# Mutating a minibinder against a Helicobacter NYN domain-containing protein

The target, an NYN domain-containing protein from Helicobacter: MELNSKERKKVALFIDCENISHKLIDDIMERLSDVGEVCVKKAYGDWRNNGIKNWEEGLIKYSIEPIHIITGNRNGDGGSAGKNSSDIKITIDVINTLHSGTMECIALATSDSDFAPLAQEIRAKGIPAIGFGEKKTREDFRKAFTNFEEIGVADKPNSQLYKDKNLIKLLRNAVESTSGDDGKSLVSRVGLWIKNNYLKAASSCGQDSWGDVFKALPDYFEISYSGVNNSVMSVQYRKK

The starting minibinder: MDEDIREMESDPEGRESVEEWQRILKENGEPYRQSDDPRDREAYRLMYRYALALILRKFRRRIRRRRQ

This is the structural model for those sequences.
């Protein structure tokens, strides 16, 4: 839930560079800027690794603090030493941040489902937990977060949107919560309502806008246009 | 838990994970462990438990894959 007007949520972001692509940093930051002010920004990786070095441009662009993780080198031990260093350090740093009491939202950018208990602990402290991940994630991992954003996904096919009963219920609630006497809601108001109540953007559904999501669900939602040159989009839930 | 640590220490990679966890926890958690404030000591216990549980889950998954 977003506090309106002059108060912006203070957000802490923790990025597991071993388990999420550097190419997604712009998307992560854009989505978080709609949530609040990202005051703490930490990225974890072995910065001597060429793949991890690709993060450097994004870290500079967004003033993200690099946390250097020494991955153990092994001579004859197979190179497994230090594989868990970033996971351990992230866990400790998140708990330290929770203990400080200064942040109002914590975001974890990782595809590693082993962080589910940590996400549950963040929420147990009364703080929203936002997850960002690249792949379809098991539902139990997603449910550990207040909101989980799958990033790097292209548009969802229409058939996938129709199968997502939870999304359709959310959209119905949003439309009904913002509707006027005629049962119609401005799509811009619906979008704001969803962001404020669920910390969710249309891109999490693989669409560029909530208008596009509604256009993809004509059996459930009726779209109408008004204003100059039909520039104002409204939506109404179709009762059967 | 001592049994979980012993389980990991029975394997060379598991032993390295435990040593790494202990090192990072000491470098980052020691002031909280030694604090007179019980809230700081509670933060340390959470750091200890959640980080250990995480590496244990990863260890067990790795062992299962290796046996295949």
């Amino acid at each position: 839930m977003e506090l309106n007007s002059k108060e912006r949520k203070k957000v802490a972001l923790f990025i597991d560079c071993e388990n999420i692509s550097h190419k997604l940093i712009d998307d992560i930051m854009e989505r978080l800027s709609d949530v609040g002010e990202v005051c703490v920004k930490k990225a974890y990786g072995d910065w001597r690794n060429n793949g991890i070095k690709n993060w450097e441009e994004g870290l500079i662009k967004y003033s993200i603090e690099p946390i250097h993780i020494i991955t153990g080198n092994r001579n004859g031990d197979g190179g497994s030493a230090g594989k868990n260093s970033s996971d351990i350090k992230i866990t400790i740093d998140v708990i330290n941040t929770l203990h400080s009491g200064t942040m109002e939202c914590i975001a974890l950018a990782t595809s590693d489902s082993d962080f589910a208990p940590l996400a549950q602990e963040i929420r147990a402290k009364g703080i929203p937990a936002i997850g960002f991940g690249e792949k379809k994630t098991r539902e139990d991992f997603r449910k550990a977060f207040t909101n989980f954003e799958e990033i790097g996904v292209a548009d969802k096919p229409n058939s996938q949107l129709y199968k997502d009963k939870n999304l359709i219920k959310l959209l119905r609630n949003a439309v009904e919560s913002t509707s006027g006497d005629d049962g119609k809601s401005l799509v811009s108001r619906v979008g704001l309502w969803i962001k404020n109540n669920y910390l969710k953007a249309a891109s999490s559904c693989g669409q560029d806008s909530w208008g596009d999501v509604f256009k993809a669900l004509p059996d459930y939602f009726e779209i109408s246009y008004s204003g100059v040159n039909n520039s104002v989009m409204s939506v109404q839930y179709r009762k059967k | 838990m001592d049994e979980d640590i012993r389980e990991m220490e029975s394997d060379p990679e598991g032993r390295e994970s435990v040593e790494e966890w202990q090192r990072i926890l000491k470098e980052n958690g020691e002031p909280y462990r030694q604090s007179d404030d019980p809230r700081d000591r509670e933060a340390y216990r959470l750091m200890y438990r959640y980080a250990l549980a995480l590496i244990l889950r990863k260890f067990r998954r790795r062992i299962r894959r290796r046996r295949q």

All structures and binding outcomes here are computed predictions, not measurements.

## Step 1: M47L/L54Y

M47L/L54Y versus the starting design: a large advantage to the starting design in predicted binding. It remained the template, the best design so far and the one on which new mutations were made.

Both positions lay in the binder's third helix. M47 had rested against the target's I92, I95 and N96, and L54 against its D87 and F115. The variant could not be placed reliably, so its contacts were unknown. Branched leucine may have fitted poorly where flexible methionine had been, or tyrosine may have been too bulky.

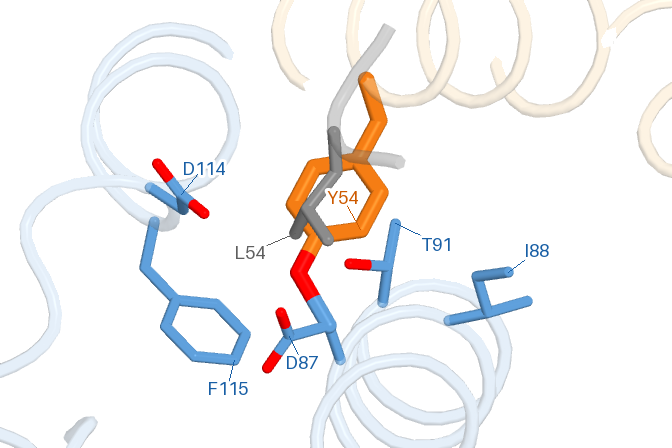
L54Y beside target residues D87, I88 and F115, with the old side chain in gray, the new one in orange and the target's residues in blue. Here and below, any dashes link polar atoms that lie close in one sampled model; only those that persist from model to model count as bonds in the text.

## Step 2: E20K/Y50A

The E20K/Y50A variant seemed, as modelled, to bind far less strongly than the template. In the binder's second helix, E20 had hydrogen-bonded to the target's S85 and G82 backbone. Lysine, whose charged tip cannot accept hydrogen bonds, bonded to the target's A81 backbone instead.

In the third helix, Y50 had covered the target's I95, P117 and E121 and hydrogen-bonded to E121, whereas alanine only grazed T91 and I95. Binder I55 also lost touch with target N84. Either mutation could have caused the drop.

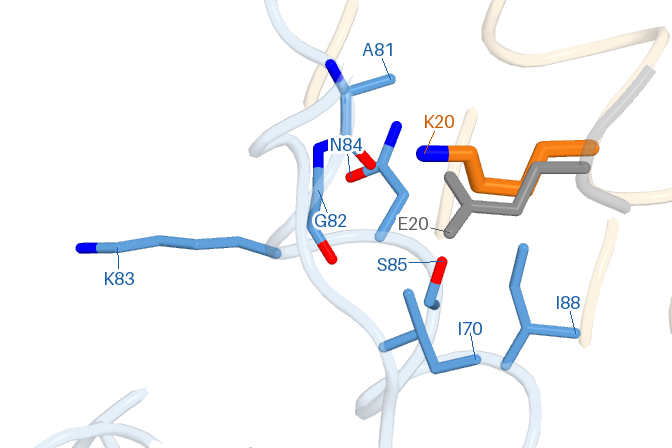
E20K near target residues A81, G82, N84 and S85.

## Step 3: K58R

As a result of K58R, much predicted affinity was lost. Binder K58, in the third helix, had formed salt bridges with an acidic cluster on the target, D87, D112 and D114, while lying against D87 and D114.

Arginine kept those bridges and added a hydrogen bond to target N84, but the close packing disappeared. Positive charge alone was apparently not enough: lysine's slim chain probably suited the cluster better than arginine's broad, flat tip.

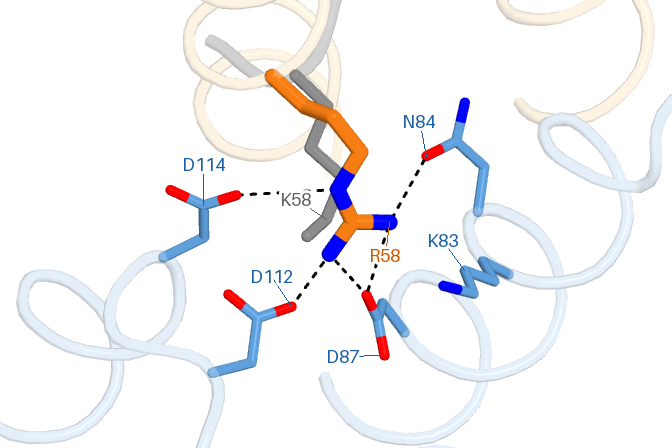
K58R among target residues N84, D87, D112 and D114.

## Step 4: I24R/Y32E

I24R/Y32E against the template: predicted binding favored the template by a wide margin. In the binder's second helix, I24 had nestled against the target's S85, I88 and K89, while Y32 had hydrogen-bonded to its N96 and leaned on H99.

No dependable binding arrangement emerged for the variant. Arginine plausibly sat badly between hydrophobic I88 and positive K89 on the target, but the simultaneous swap of an aromatic ring for an acid may also have mattered.

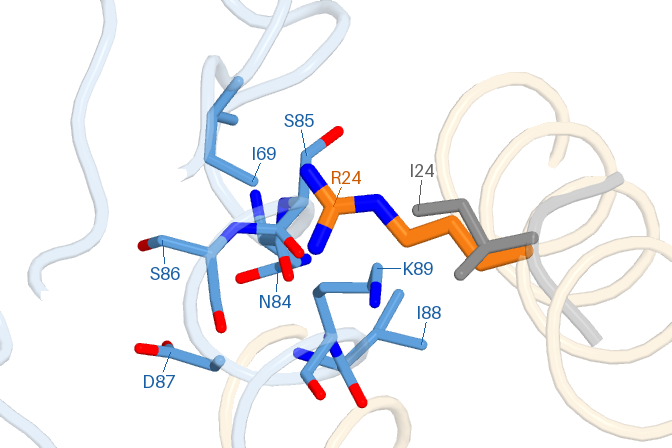
I24R near target residues S85, I88 and K89, with the variant overlaid on the template's pose.

## Step 5: W21K/L54R

W21K/L54R appeared in the prediction to bind much more weakly than the template. The binder's W21, in the second helix, had contacted target I88, and its L54, in the third, had contacted target D87 and F115.

The variant's position on the target was uncertain. Both mutations replaced hydrophobic side chains with charged ones, which are costly to pull out of water and press against nonpolar surfaces. That was a likely problem, though their separate effects were unresolved.

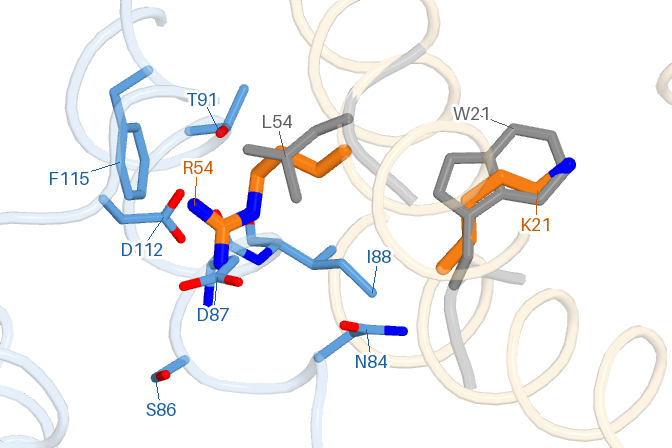
W21K and L54R near target residues D87, I88 and F115, with the variant overlaid on the template's pose.

## Step 6: L46I/Y50A

With L46I/Y50A, computed affinity fell sharply. The binder's L46 and Y50, a turn apart on the third helix, had both touched target I95, and Y50 had also reached P117 and E121.

The modelled complex was too uncertain to supply new contacts. Y50A had now appeared in two poor variants, suggesting that alanine left too much of this patch uncovered. It was never tried alone, however, and isoleucine's different branching could have contributed here.

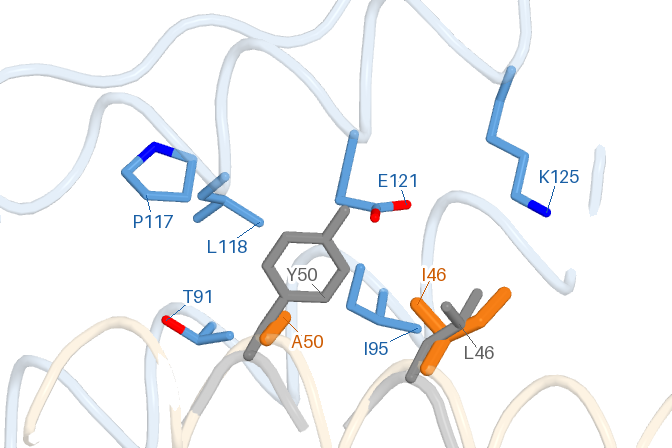
L46I and Y50A beside target residues T91, I95, P117 and E121.

## Step 7: Y50T

Y50T versus the template: advantage to the variant in predicted binding. Threonine gave up tyrosine's hydrogen bond to target E121 but kept contact with I95 and P117 and added T91 and L118.

Elsewhere, binder E20 gained a hydrogen bond to target N84, binder N28 met target I92, and binder A53 met target P117, although binder I24 parted from target K89. A compact, branched side chain may have let the helices settle more snugly while filling space that alanine could not. The Y50T variant became the template.

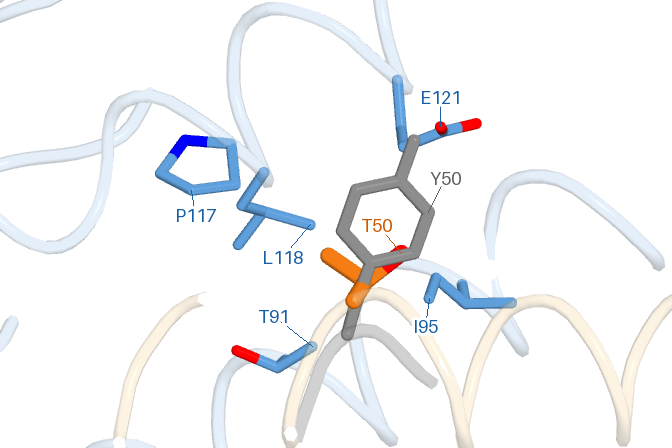
Y50T among target residues T91, I95, P117, L118 and E121.

## Step 8: R23E/R61K

The R23E/R61K variant was predicted to bind about as strongly as the template. Binder R23, in the second helix, had been close to the target's similarly charged R74; glutamate made no lasting contact. In the third helix, K61 preserved arginine's salt bridge to target D114, packed against that residue and hydrogen-bonded to target S113.

These changes looked helpful, so the contacts did not explain the tie. The pair was not carried forward.

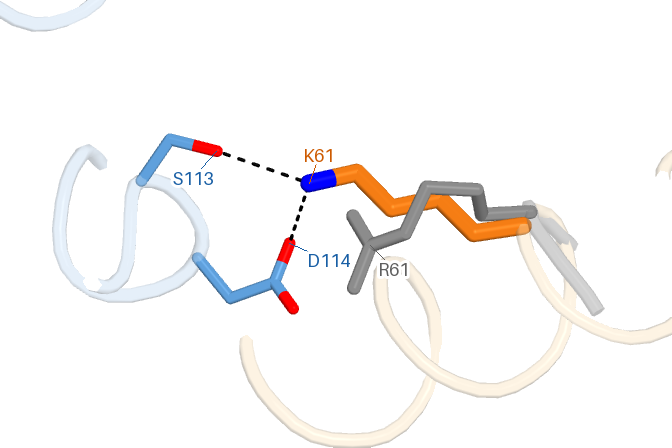
R61K beside target residues S113 and D114.

## Step 9: M47P/K58L

M47P/K58L brought a large loss of predicted affinity. Binder M47 had lain across the target's I92, I95 and N96, and binder K58 had engaged the acidic cluster.

The variant found no convincing placement, and both mutations were chemically suspect. Proline lacks the backbone hydrogen that a helix uses for bonding and may have distorted the third helix. Leucine could not replace lysine's salt bridges to target D87, D112 and D114.

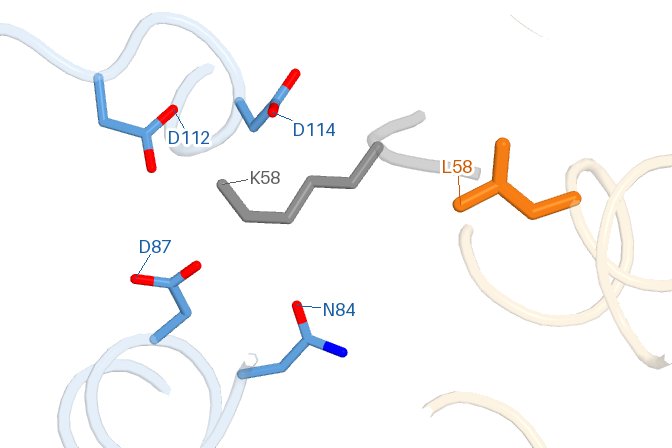
K58L near target residues D87, D112 and D114, with the variant overlaid on the template's pose.

## Step 10: A53H/R57E

A53H/R57E compared with the template: advantage to the template in modelled binding. In the binder's third helix, A53 had touched target P117, but histidine found no consistent partner. Binder R57 had formed salt bridges with target D114 and D140, hydrogen-bonded to the S113 backbone and rested on P117. Glutamate merely brushed D114.

Binder T50 also lost target P117, and binder E20 lost its bond to target N84. Repulsion between acids was a plausible cause, as was crowding by histidine.

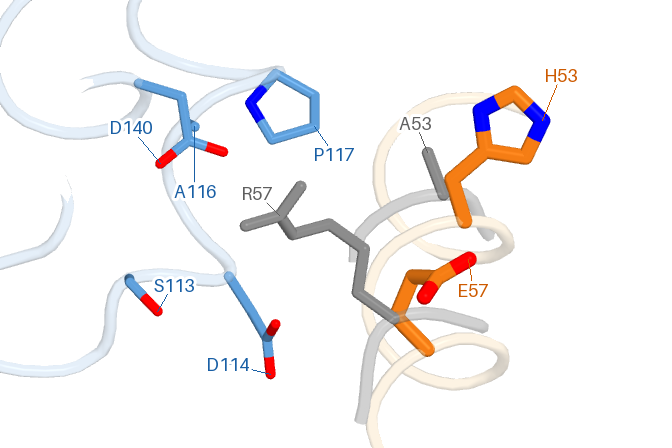
A53H and R57E near target residues S113, D114, P117 and D140.

## Step 11: L46E/R61K

In the prediction, L46E/R61K seemed to bind more strongly than the template. Binder E46 retained leucine's contact with target I95 and added a salt bridge to K125, despite the target's negative E121 nearby. Glutamate can serve such a boundary by packing with its carbon chain and pairing with its charged tip.

Binder K61 again engaged target S113 and D114. The tie in step 8 hinted that L46E mattered more, but neither mutation was tested alone. Both joined Y50T in the template.

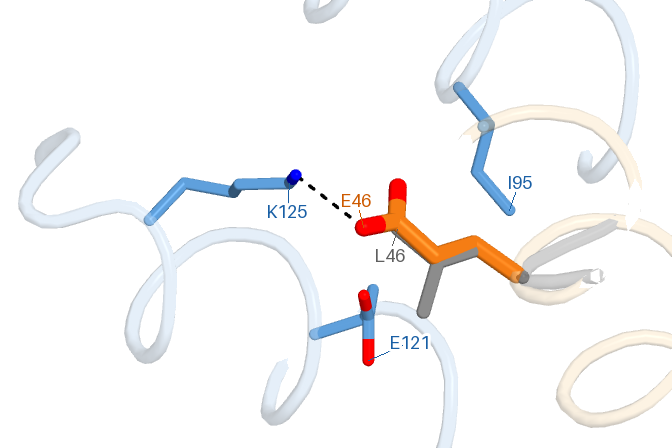
L46E beside target residues I95, E121 and K125.

## Step 12: S17E/G29A

As a result of S17E/G29A, predicted affinity was gained. Both sites were in the binder's second helix. S17 had hydrogen-bonded to target N84, whereas glutamate only skimmed S80, K83 and N84. Binder position 29 had no stable target contact before or after. Binder E20 lost contact with target I88, and binder R62 came near the target's positive K83.

The contacts did not account for the gain. Glutamate and alanine favor helices more than serine and glycine do, so a steadier helix was one possibility. Both mutations entered the template.

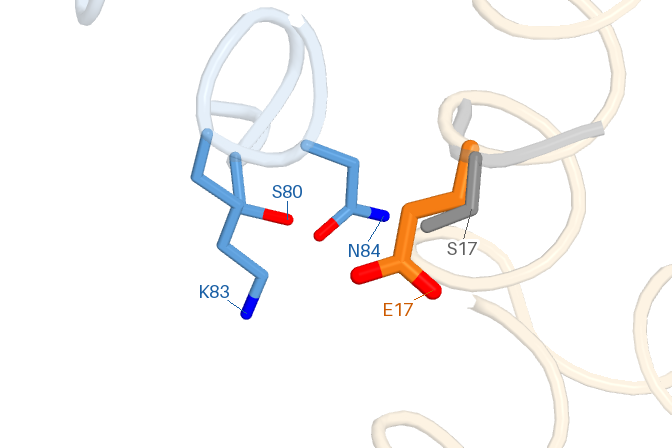
S17E near target residues S80, K83 and N84.

## Step 13: Y32L

Y32L versus the template: a tie in predicted binding. Leucine lost tyrosine's hydrogen bond to target N96 and made only glancing contact with N96 and H99. Binder N28 also stopped packing against target K89.

Meanwhile, binder E17 settled against target K83, and binder E46 against target E121. These shifts may have compensated, or tyrosine's contacts may have contributed little. The template kept Y32.

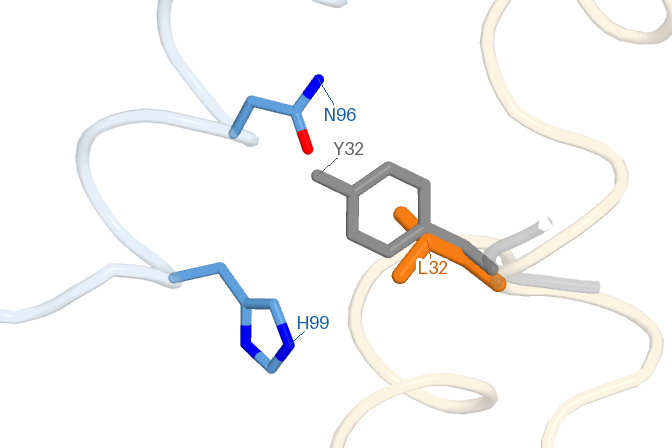
Y32L beside target residues N96 and H99.

## Step 14: E13H/R62D

The E13H/R62D variant was computed to bind less strongly than the template. Binder E13, in the second helix, had rested on target S80, which histidine scarcely reached. In the third helix, R62D removed a positive charge near target K83 but established no contact of its own.

Binder E20 also lost its packing against target N84 and its hydrogen bond to the S85 backbone. A looser hold on this stretch may have outweighed any relief from repulsion. Neither mutation was kept.

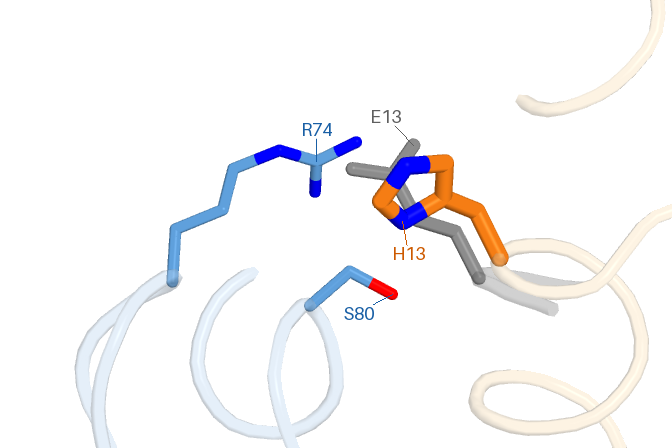
E13H near target residues R74 and S80.

## Step 15: A43P/A53G

With A43P/A53G, both in the binder's third helix, predicted affinity declined. P43 still touched target H99, but the binder's Y32 and D40 lost their contacts with that histidine, even as its E46 gained a hydrogen bond there. Glycine gave up alanine's contact with target P117, and binder T50 lost P117 too.

Proline and glycine both tend to destabilize helices, so either could have disturbed the neighboring side chains. The template stayed unchanged.

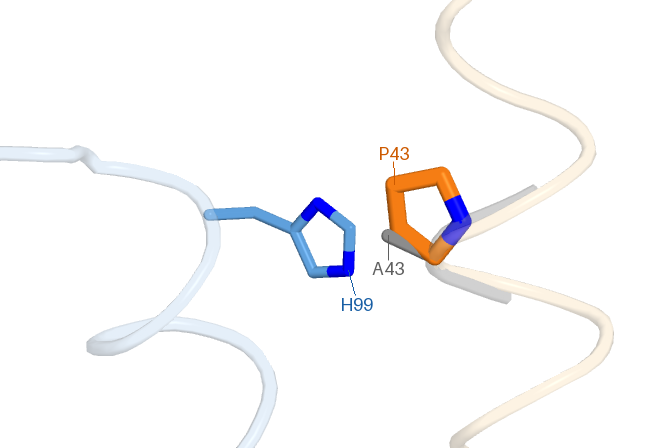
A43P beside target residue H99.

## The resulting design

The best design came from step 12 and carried S17E/G29A/L46E/Y50T/R61K. It was predicted to bind far better than the starting design, and its interface was modelled with confidence.

Its sequence: MDEDIREMESDPEGREEVEEWQRILKENAEPYRQSDDPRDREAYREMYRTALALILRKFRKRIRRRRQ

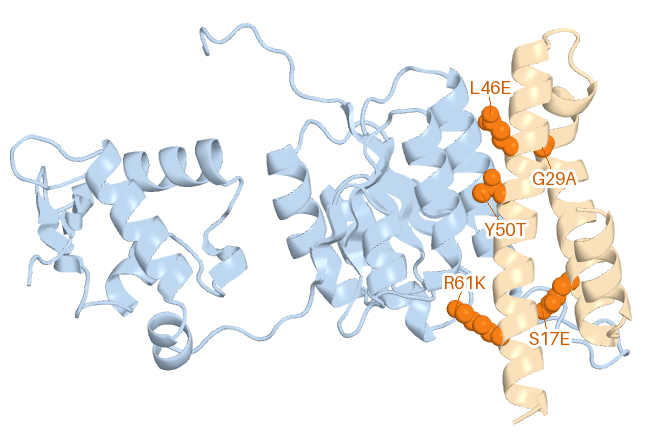
The whole final complex, with the target in pale blue, the binder in pale orange and the side chains that differ from the start as orange spheres.

## What this target wants from a binder

The predictions favored a largely nonpolar center, with binder W21, I24, M47, L54 and I55 covering the target's I88, I92, I95 and F115. At binder position 50, compact threonine was preferred to tyrosine, next to a small A53 against target P117.

Around the target's acidic D87, D112 and D114, they favored positive side chains at binder positions 57, 58 and 61, specifically lysine at 58. Glutamate suited binder position 20, where it hydrogen-bonded to target G82 and S85, and position 46, where it reached target K125. Helix-friendly residues at binder positions 17 and 29 were favored as a pair, while position 32 tolerated leucine as well as tyrosine.

The predictions argued against charges in the nonpolar center, charge reversals at binder positions 20 and 57, alanine at 50, and proline or glycine in the third helix, although all these warnings came from paired mutations. The clearest caution was K58R, where keeping every salt bridge still did not preserve predicted binding.